Substitutions in a minibinder against a DinB family protein

The target was a DinB family protein from Cytophagales.

Target sequence: MEQNELRQKLTEAYNVFISTVRKLPDAEFVLSTNGKWAGGQQLAHIIKSVSPVNFAFALPDFVLKMAFGKANRPSRTYQQLVEKYQGKLAQGGKAPKQFVPKSVTLNQREVLIKKLEKLIATLNKRIDRLSEKQLDELLLPHPLMGKLTFREMIYFTIYHSQHHEKQITANLKNQNT

Starting binder sequence: SELADLFEEMEEDPEVAQFFGLSKKDHKRYMRMLIKAAKTGNKDDLKKAIEEIRSADPDALDSFFFAFLQ

Computed backbone of the complex, before any changes:
């Protein structure tokens, strides 16, 4: 995906995630059941995953290159990146316990949604300033996948919202059981 | 400088501080080292700060994005 499509898909994916979280019944937003995260925990988790990407995309190239080097391979395709992530999850990848989200109160729902909207808007502005060369040259670490190009990190950021949105909707289907 | 301002924002944001898999003290210390180096405007000072962090804690720079495992 080129820069314009990356920004479009990022916006679309996060609009869907936000709509799902905003429309959750209060109980499903607040209460964790059967060892599954509540909707508020999902929202907090997604914010925590996007926040450092925002900061990293603001860093000058020379800082990023000093810290993480330059890519020596092409970016994976979106499908290849998603398949790699799904494969790492299937091997038992789990968040360390310090990253498991705390409970979120009902009155925080709209505050956190607005925070996520602002994070995505800012990230899109920062992506807009990057060339296609920078998207494939600059690297960030991912705890499951190793060093990713900026393009690949955007692919992950898009898919990650969809992955967690599906967890929310799957939990709703089970609410009668 | 603009870079120093960005590092100060990273150091002060409680959401960013939680992402490194580091103690709050180590995260704050490392961000302050980067802020100090960025304020000099000398790239060599920033390079030294990054290498000092990497030497003290080889995984610190790679811990940047720990929130993504599920």
């Amino acid at each position: 995906m080129e820069q314009n499509e990356l920004r479009q898909k990022l916006t679309e994916a996060y609009n869907v995630f936000i709509s799902t979280v905003r429309k959750l019944p209060d109980a499903e937003f607040v209460l964790s059941t059967n060892g599954k995260w509540a909707g508020g925990q999902q929202l907090a988790h997604i914010i925590k995953s996007v926040s450092p990407v925002n900061f990293a995309f603001a860093l000058p190239d020379f800082v990023l290159k000093m810290a993480f080097g330059k890519a020596n391979r092409p970016s994976r395709t979106y499908q290849q990146l998603v398949e790699k992530y799904q494969g790492k999850l299937a091997q038992g990848g789990k968040a360390p316990k310090q990253f498991v989200p705390k409970s979120v109160t009902l009155n925080q729902r709209e505050v956190l949604i607005k925070k996520l909207e602002k994070l995505i808007a800012t990230l899109n502005k920062r992506i807009d300033r990057l060339s296609e060369k920078q998207l494939d040259e600059l690297l960030l670490p991912h705890p499951l996948m190793g060093k990713l190009t900026f393009r690949e990190m955007i692919y992950f950021t898009i898919y990650h919202s969809q992955h967690h949105e599906k967890q929310i909707t799957a939990n709703l289907k089970n609410q009668n059981t | 400088s603009e870079l120093a301002d960005l590092f100060e924002e990273m150091e002060e944001d409680p959401e960013v501080a939680q992402f490194f898999g580091l103690s709050k003290k180590d995260h704050k210390r490392y961000m302050r080292m980067l802020i100090k180096a960025a304020k000099t405007g000398n790239k060599d000072d920033l390079k030294k700060a990054i290498e000092e962090i990497r030497s003290a804690d080889p995984d610190a720079l790679d811990s940047f994005f720990f929130a993504f495992l599920q």

All structures and binding effects described here, however plausible, were computed rather than measured.

The first variant, F68L with L69A, was predicted to improve binding. In the binder's fifth helix, Leu68 kept the phenylalanine's contacts with target Ser49, His142, Pro143 and Phe156 and added Met153, suggesting that a branched aliphatic group fitted this pocket better. Binder Ala69 gave up target Lys94 through Pro96 but still met Pro143 and Leu144. The variant became the template, the basis for further substitutions and comparisons.

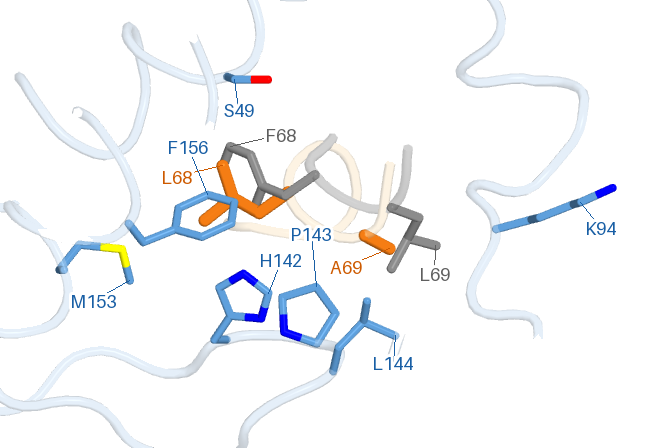
F68L and L69A near target His142, Pro143, Leu144 and Met153, with old side chains gray, new ones orange and target residues blue. Here and below, any dashes link polar atoms that lie close in one sampled model; only those that persist from model to model count as bonds in the text.

L6Q with A69E was expected to reduce affinity greatly, and no reliable binding arrangement emerged. Binder Leu6, in the first helix, had rested on target Phe55, Ala58 and Leu59, and binder Ala69 on target Pro143 and Leu144. Polar replacements probably suited these nonpolar patches poorly.

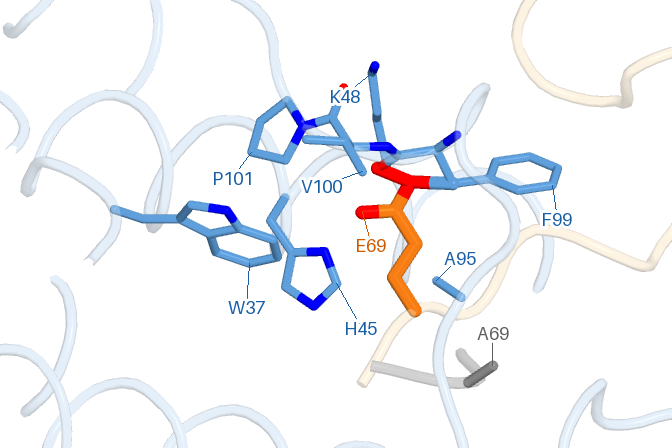
A69E with target Trp37, His45, Lys48 and Phe99.

Predicted binding was much weaker with L3R, E9Q, A67L and A69Y, and the binder could not be placed with confidence. Its Leu3 and Glu9 had contacted target Pro60 and Phe55, respectively. Its alanines had lain near target Ser49 and Pro143, where larger groups may have caused crowding.

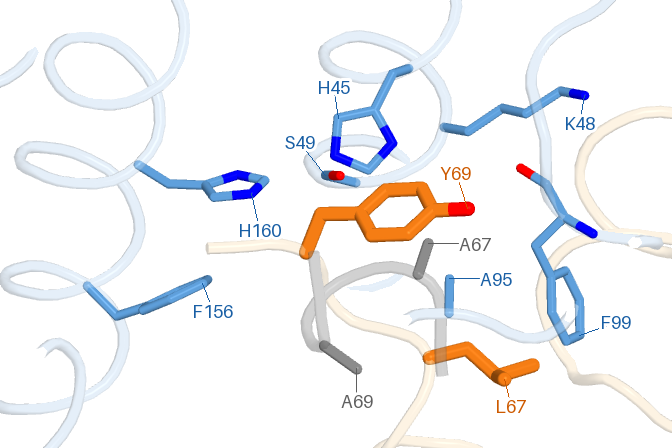
A69Y and A67L, overlaid on the template's pose, with target His45, Lys48, Ser49 and Phe99.

The combination of R54D, L61E, F66M and L68H was computed to be highly unfavorable and left the docking uncertain. In the binder's fourth helix, Arg54 had donated hydrogen bonds to the backbone of target Met66 and Ala67, which aspartate could not do. Binder Leu61 and Phe66 had met target Phe68 and Phe99, respectively. Making binder positions 61 and 68 polar may also have cost hydrophobic packing.

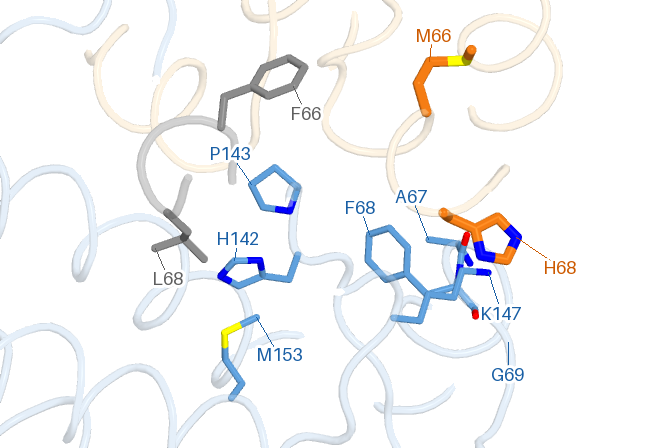
L68H and F66M, overlaid on the template's pose, with target Phe68, His142, Pro143 and Met153.

F19M with A67D was predicted to impair binding. In a binder loop, Met19 retained the phenylalanine's contact with target Pro52 but lost Lys48. Binder Asp67 gained packing against target Lys48 and a backbone hydrogen bond to Ser49, yet the salt bridge from binder Glu15 to target Lys115 disappeared. The local gains apparently did not offset the losses.

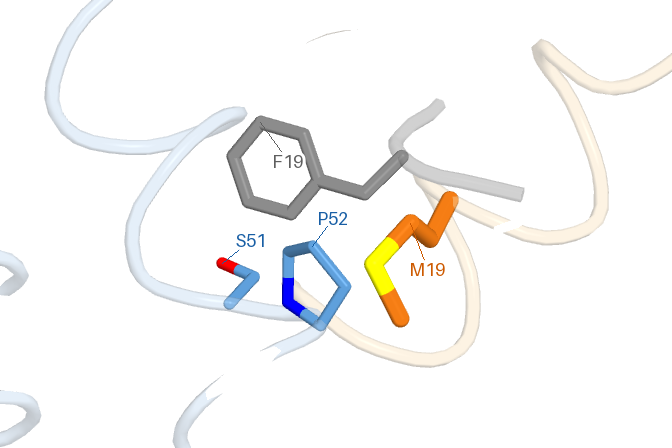
F19M beside target Ser51 and Pro52, with the template superimposed on the new pose.

For F65Y with A69L, predicted binding was far weaker. Binder Phe65, in the fifth helix, had occupied a nonpolar patch of target Pro52, Val53, Ala56, Leu140 and Pro141. Tyrosine hydrogen-bonded to the Pro52 backbone but exchanged Ala56 and Leu140 for Pro143 and Met153, perhaps to accommodate its hydroxyl. Binder Leu69, despite its greater size, lost target Leu144.

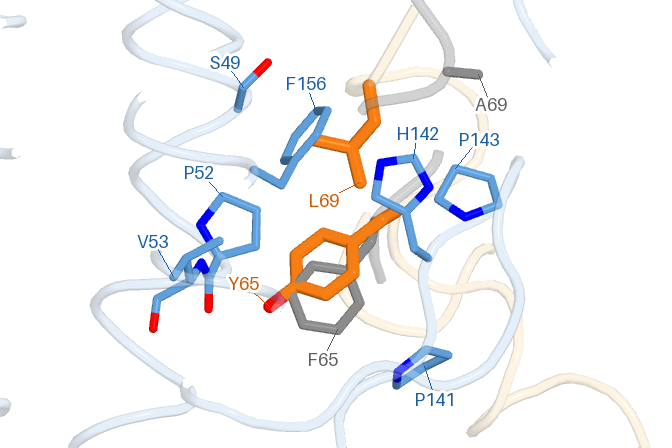
F65Y and A69L with target Pro52, Val53, Pro141 and Pro143.

D13E, F19Y, D62P and F65M together were expected to reduce affinity sharply. The binder shifted, and its Met65 lacked the ring's contacts with target Pro52 and Val53. Binder Glu13 lost target Phe55, while binder Tyr19 and Pro62 only grazed the surface that their predecessors had lain against. No single cause could be separated out.

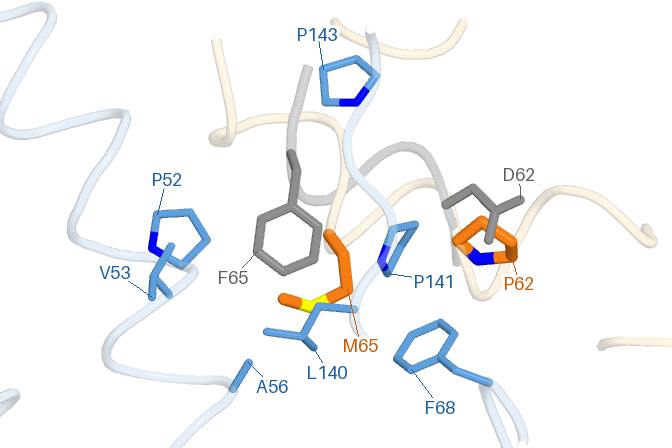
F65M and D62P with target Pro52, Val53, Leu140 and Pro141.

A variant carrying E9R, E15P, K43N and L68E was computed to be strongly unfavorable. Binder position 9, formerly against target Phe55, now put a positive charge near target Arg126. Proline in the binder's second helix removed the salt bridge to target Lys115, although binder Asn43 still met target Phe62. The binder moved, and its Glu68 left the leucine's pocket for target His45 and His160, plausibly because burying a charge is costly.

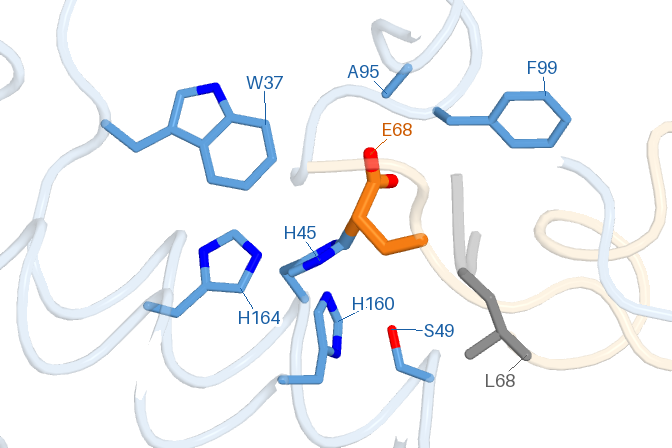
L68E with target His45, Ser49, His160 and His164.

F7Y with R54K was predicted to impair binding severely. Binder Tyr7 scarcely reached target Leu59, against which phenylalanine had packed. Binder Lys54 kept the hydrogen bond to the backbone of target Ala67 but lost that to Met66, possibly because lysine lacks arginine's broad donor group. The binder's second helix also lost packing against target Ile47, Lys48 and Ser51.

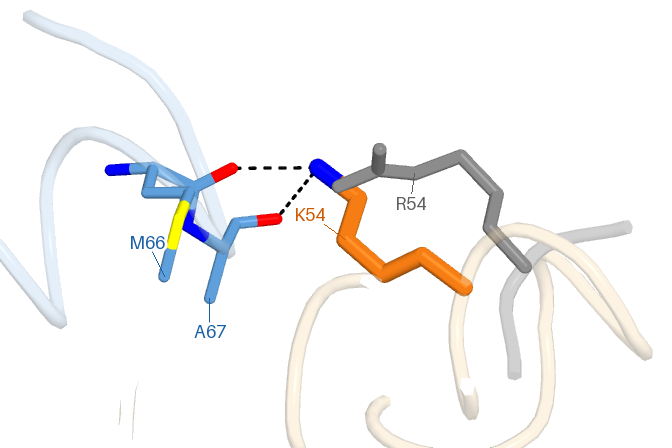
R54K beside target Met66 and Ala67.

With G21S and R54P, expected affinity fell steeply, and no dependable complex was obtained. Gly21, in a binder loop, had only brushed target Phe99. Proline could not supply the arginine's hydrogen bonds and may also have distorted the fourth helix.

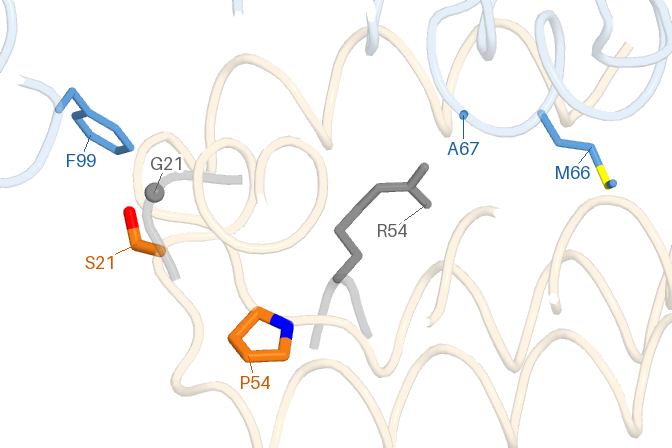
R54P and G21S, overlaid on the template's pose, with target Met66, Ala67 and Phe99.

Pairing F65Y with A67M made predicted binding much weaker. Binder Tyr65 left the phenylalanine's patch for target Pro143, and binder Met67 met target Phe99 instead of lying near Ser49. Binder Leu68 also lost target His142 and Pro143, suggesting that the added bulk unseated the fifth helix.

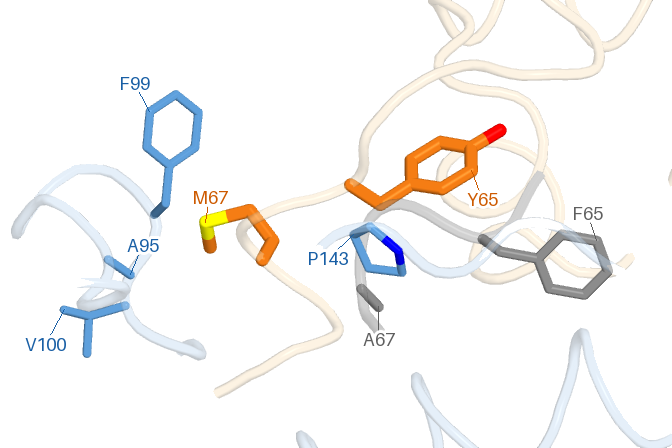
F65Y and A67M near target Phe99 and Pro143, with the template superimposed on the new pose.

F19Q with E51D was expected to enhance affinity greatly. Binder Phe19 had packed against target Lys48 and Pro52, whereas Gln19 only skimmed that lysine, and binder position 51 made no stable contact before or after. These contacts did not explain the gain. Elsewhere, binder Leu3 gained target Val63, and binder Glu15 formed a salt bridge with target Lys48, perhaps helped by removal of the nearby ring. This variant became the template.

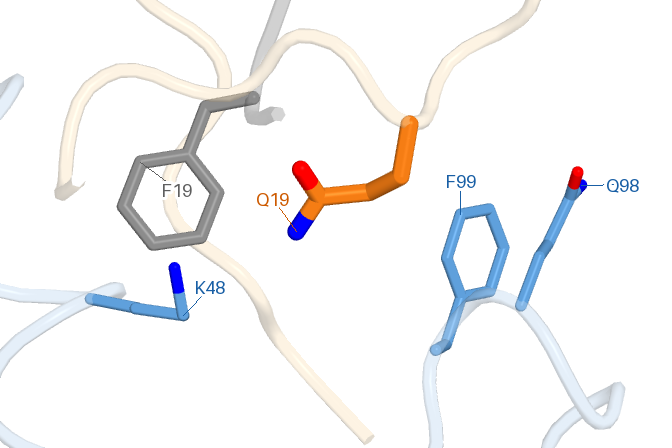
F19Q near target Lys48, Gln98 and Phe99, with the previous template superimposed on the new pose.

F66A with A67P was computed to be unfavorable. Binder Phe66 had by now lain along target Pro141, His142 and Pro143, and alanine kept only Pro141. Binder Pro67 traded target Ser49 for a pocket including Val53, Met153 and Phe156. However, binder Leu3, Asp13 and Glu15 lost target Val63, Phe55 and Ile47, respectively, which may have outweighed the new packing.

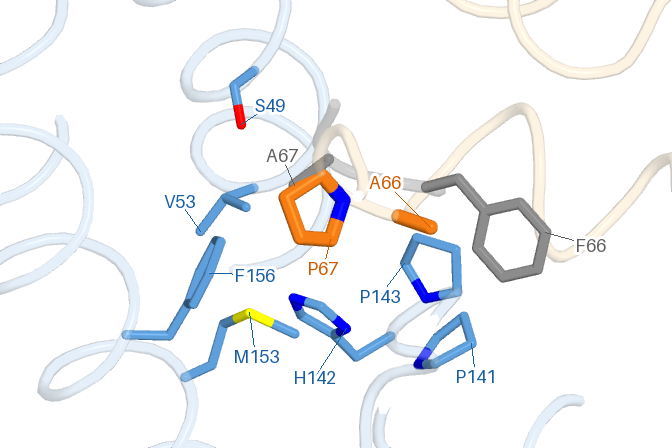
A67P and F66A with target Val53, Pro141, His142, Pro143 and Phe156.

M10P with L61M was predicted to impair binding greatly. Binder Pro10 lost the methionine's contact with target Phe55, and the binder docked differently, possibly because proline disrupted its first helix. This happened even though binder Met61 engaged target Phe68 more fully than leucine had.

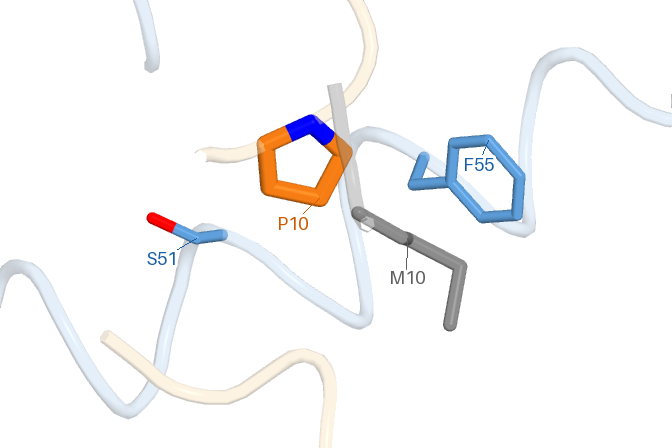
M10P near target Ser51 and Phe55, with the template superimposed on the new pose.

For L46V, D62E, F64Y and F66E, predicted binding was stronger. Binder Val46 kept target Phe62 but lost Met66, binder Glu62 still met target Pro141, and binder Tyr64 remained marginal at target Pro52. Binder Glu66 surrendered most of the ring's packing. The benefit may have come from a resettling of the fifth helix and tail, as binder Ala67 gained target Lys48, binder Leu68 gained target Val53, and binder Gln70 made a backbone hydrogen bond to target Tyr85. All four substitutions were kept.

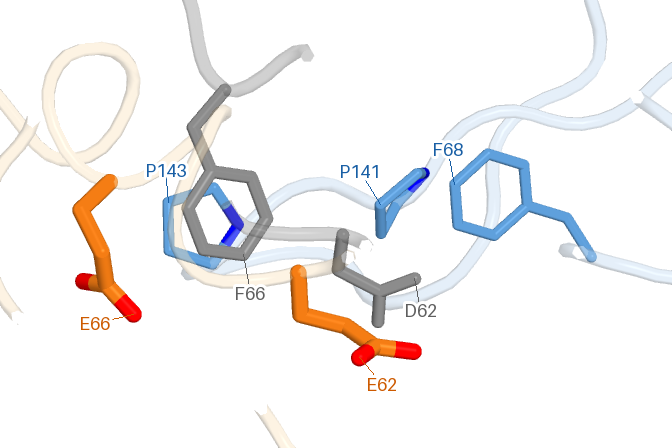
F66E and D62E near target Phe68, Pro141 and Pro143, with the previous template superimposed on the new pose.

This last variant was the best overall, with a confidently modelled interface and far stronger predicted binding than the starting design. It carried F19Q, L46V, E51D, D62E, F64Y, F66E, F68L and L69A.

Final binder sequence: SELADLFEEMEEDPEVAQQFGLSKKDHKRYMRMLIKAAKTGNKDDVKKAIDEIRSADPDALESYFEALAQ

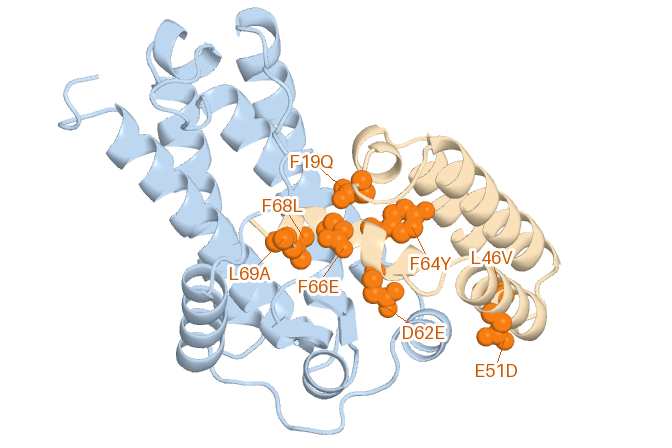
The final complex, with the target pale blue, the binder pale orange and side chains that differ from the start as orange spheres.

Because substitutions always came in groups, preferences at single positions remained inferences. The predictions favored nonpolar binder residues Leu3, Leu6, Phe7 and Met10 along target Phe55 through Val63, binder Phe65 against target Pro52, Val53 and Leu140, and binder Leu68 against target His142, Met153 and Phe156, flanked by small alanines. Among polar binder residues, they favored Glu15 pairing with target Lys48 and Lys115, Gln19 beside target Lys48, and Arg54 donating to the target backbone. Binder position 66 needed no aromatic ring. The predictions argued against polar groups at binder positions 6 and 68, tyrosine or methionine at 65, bulk at 67 and 69, positive charge near target Arg126, and prolines within the binder's contacting helices.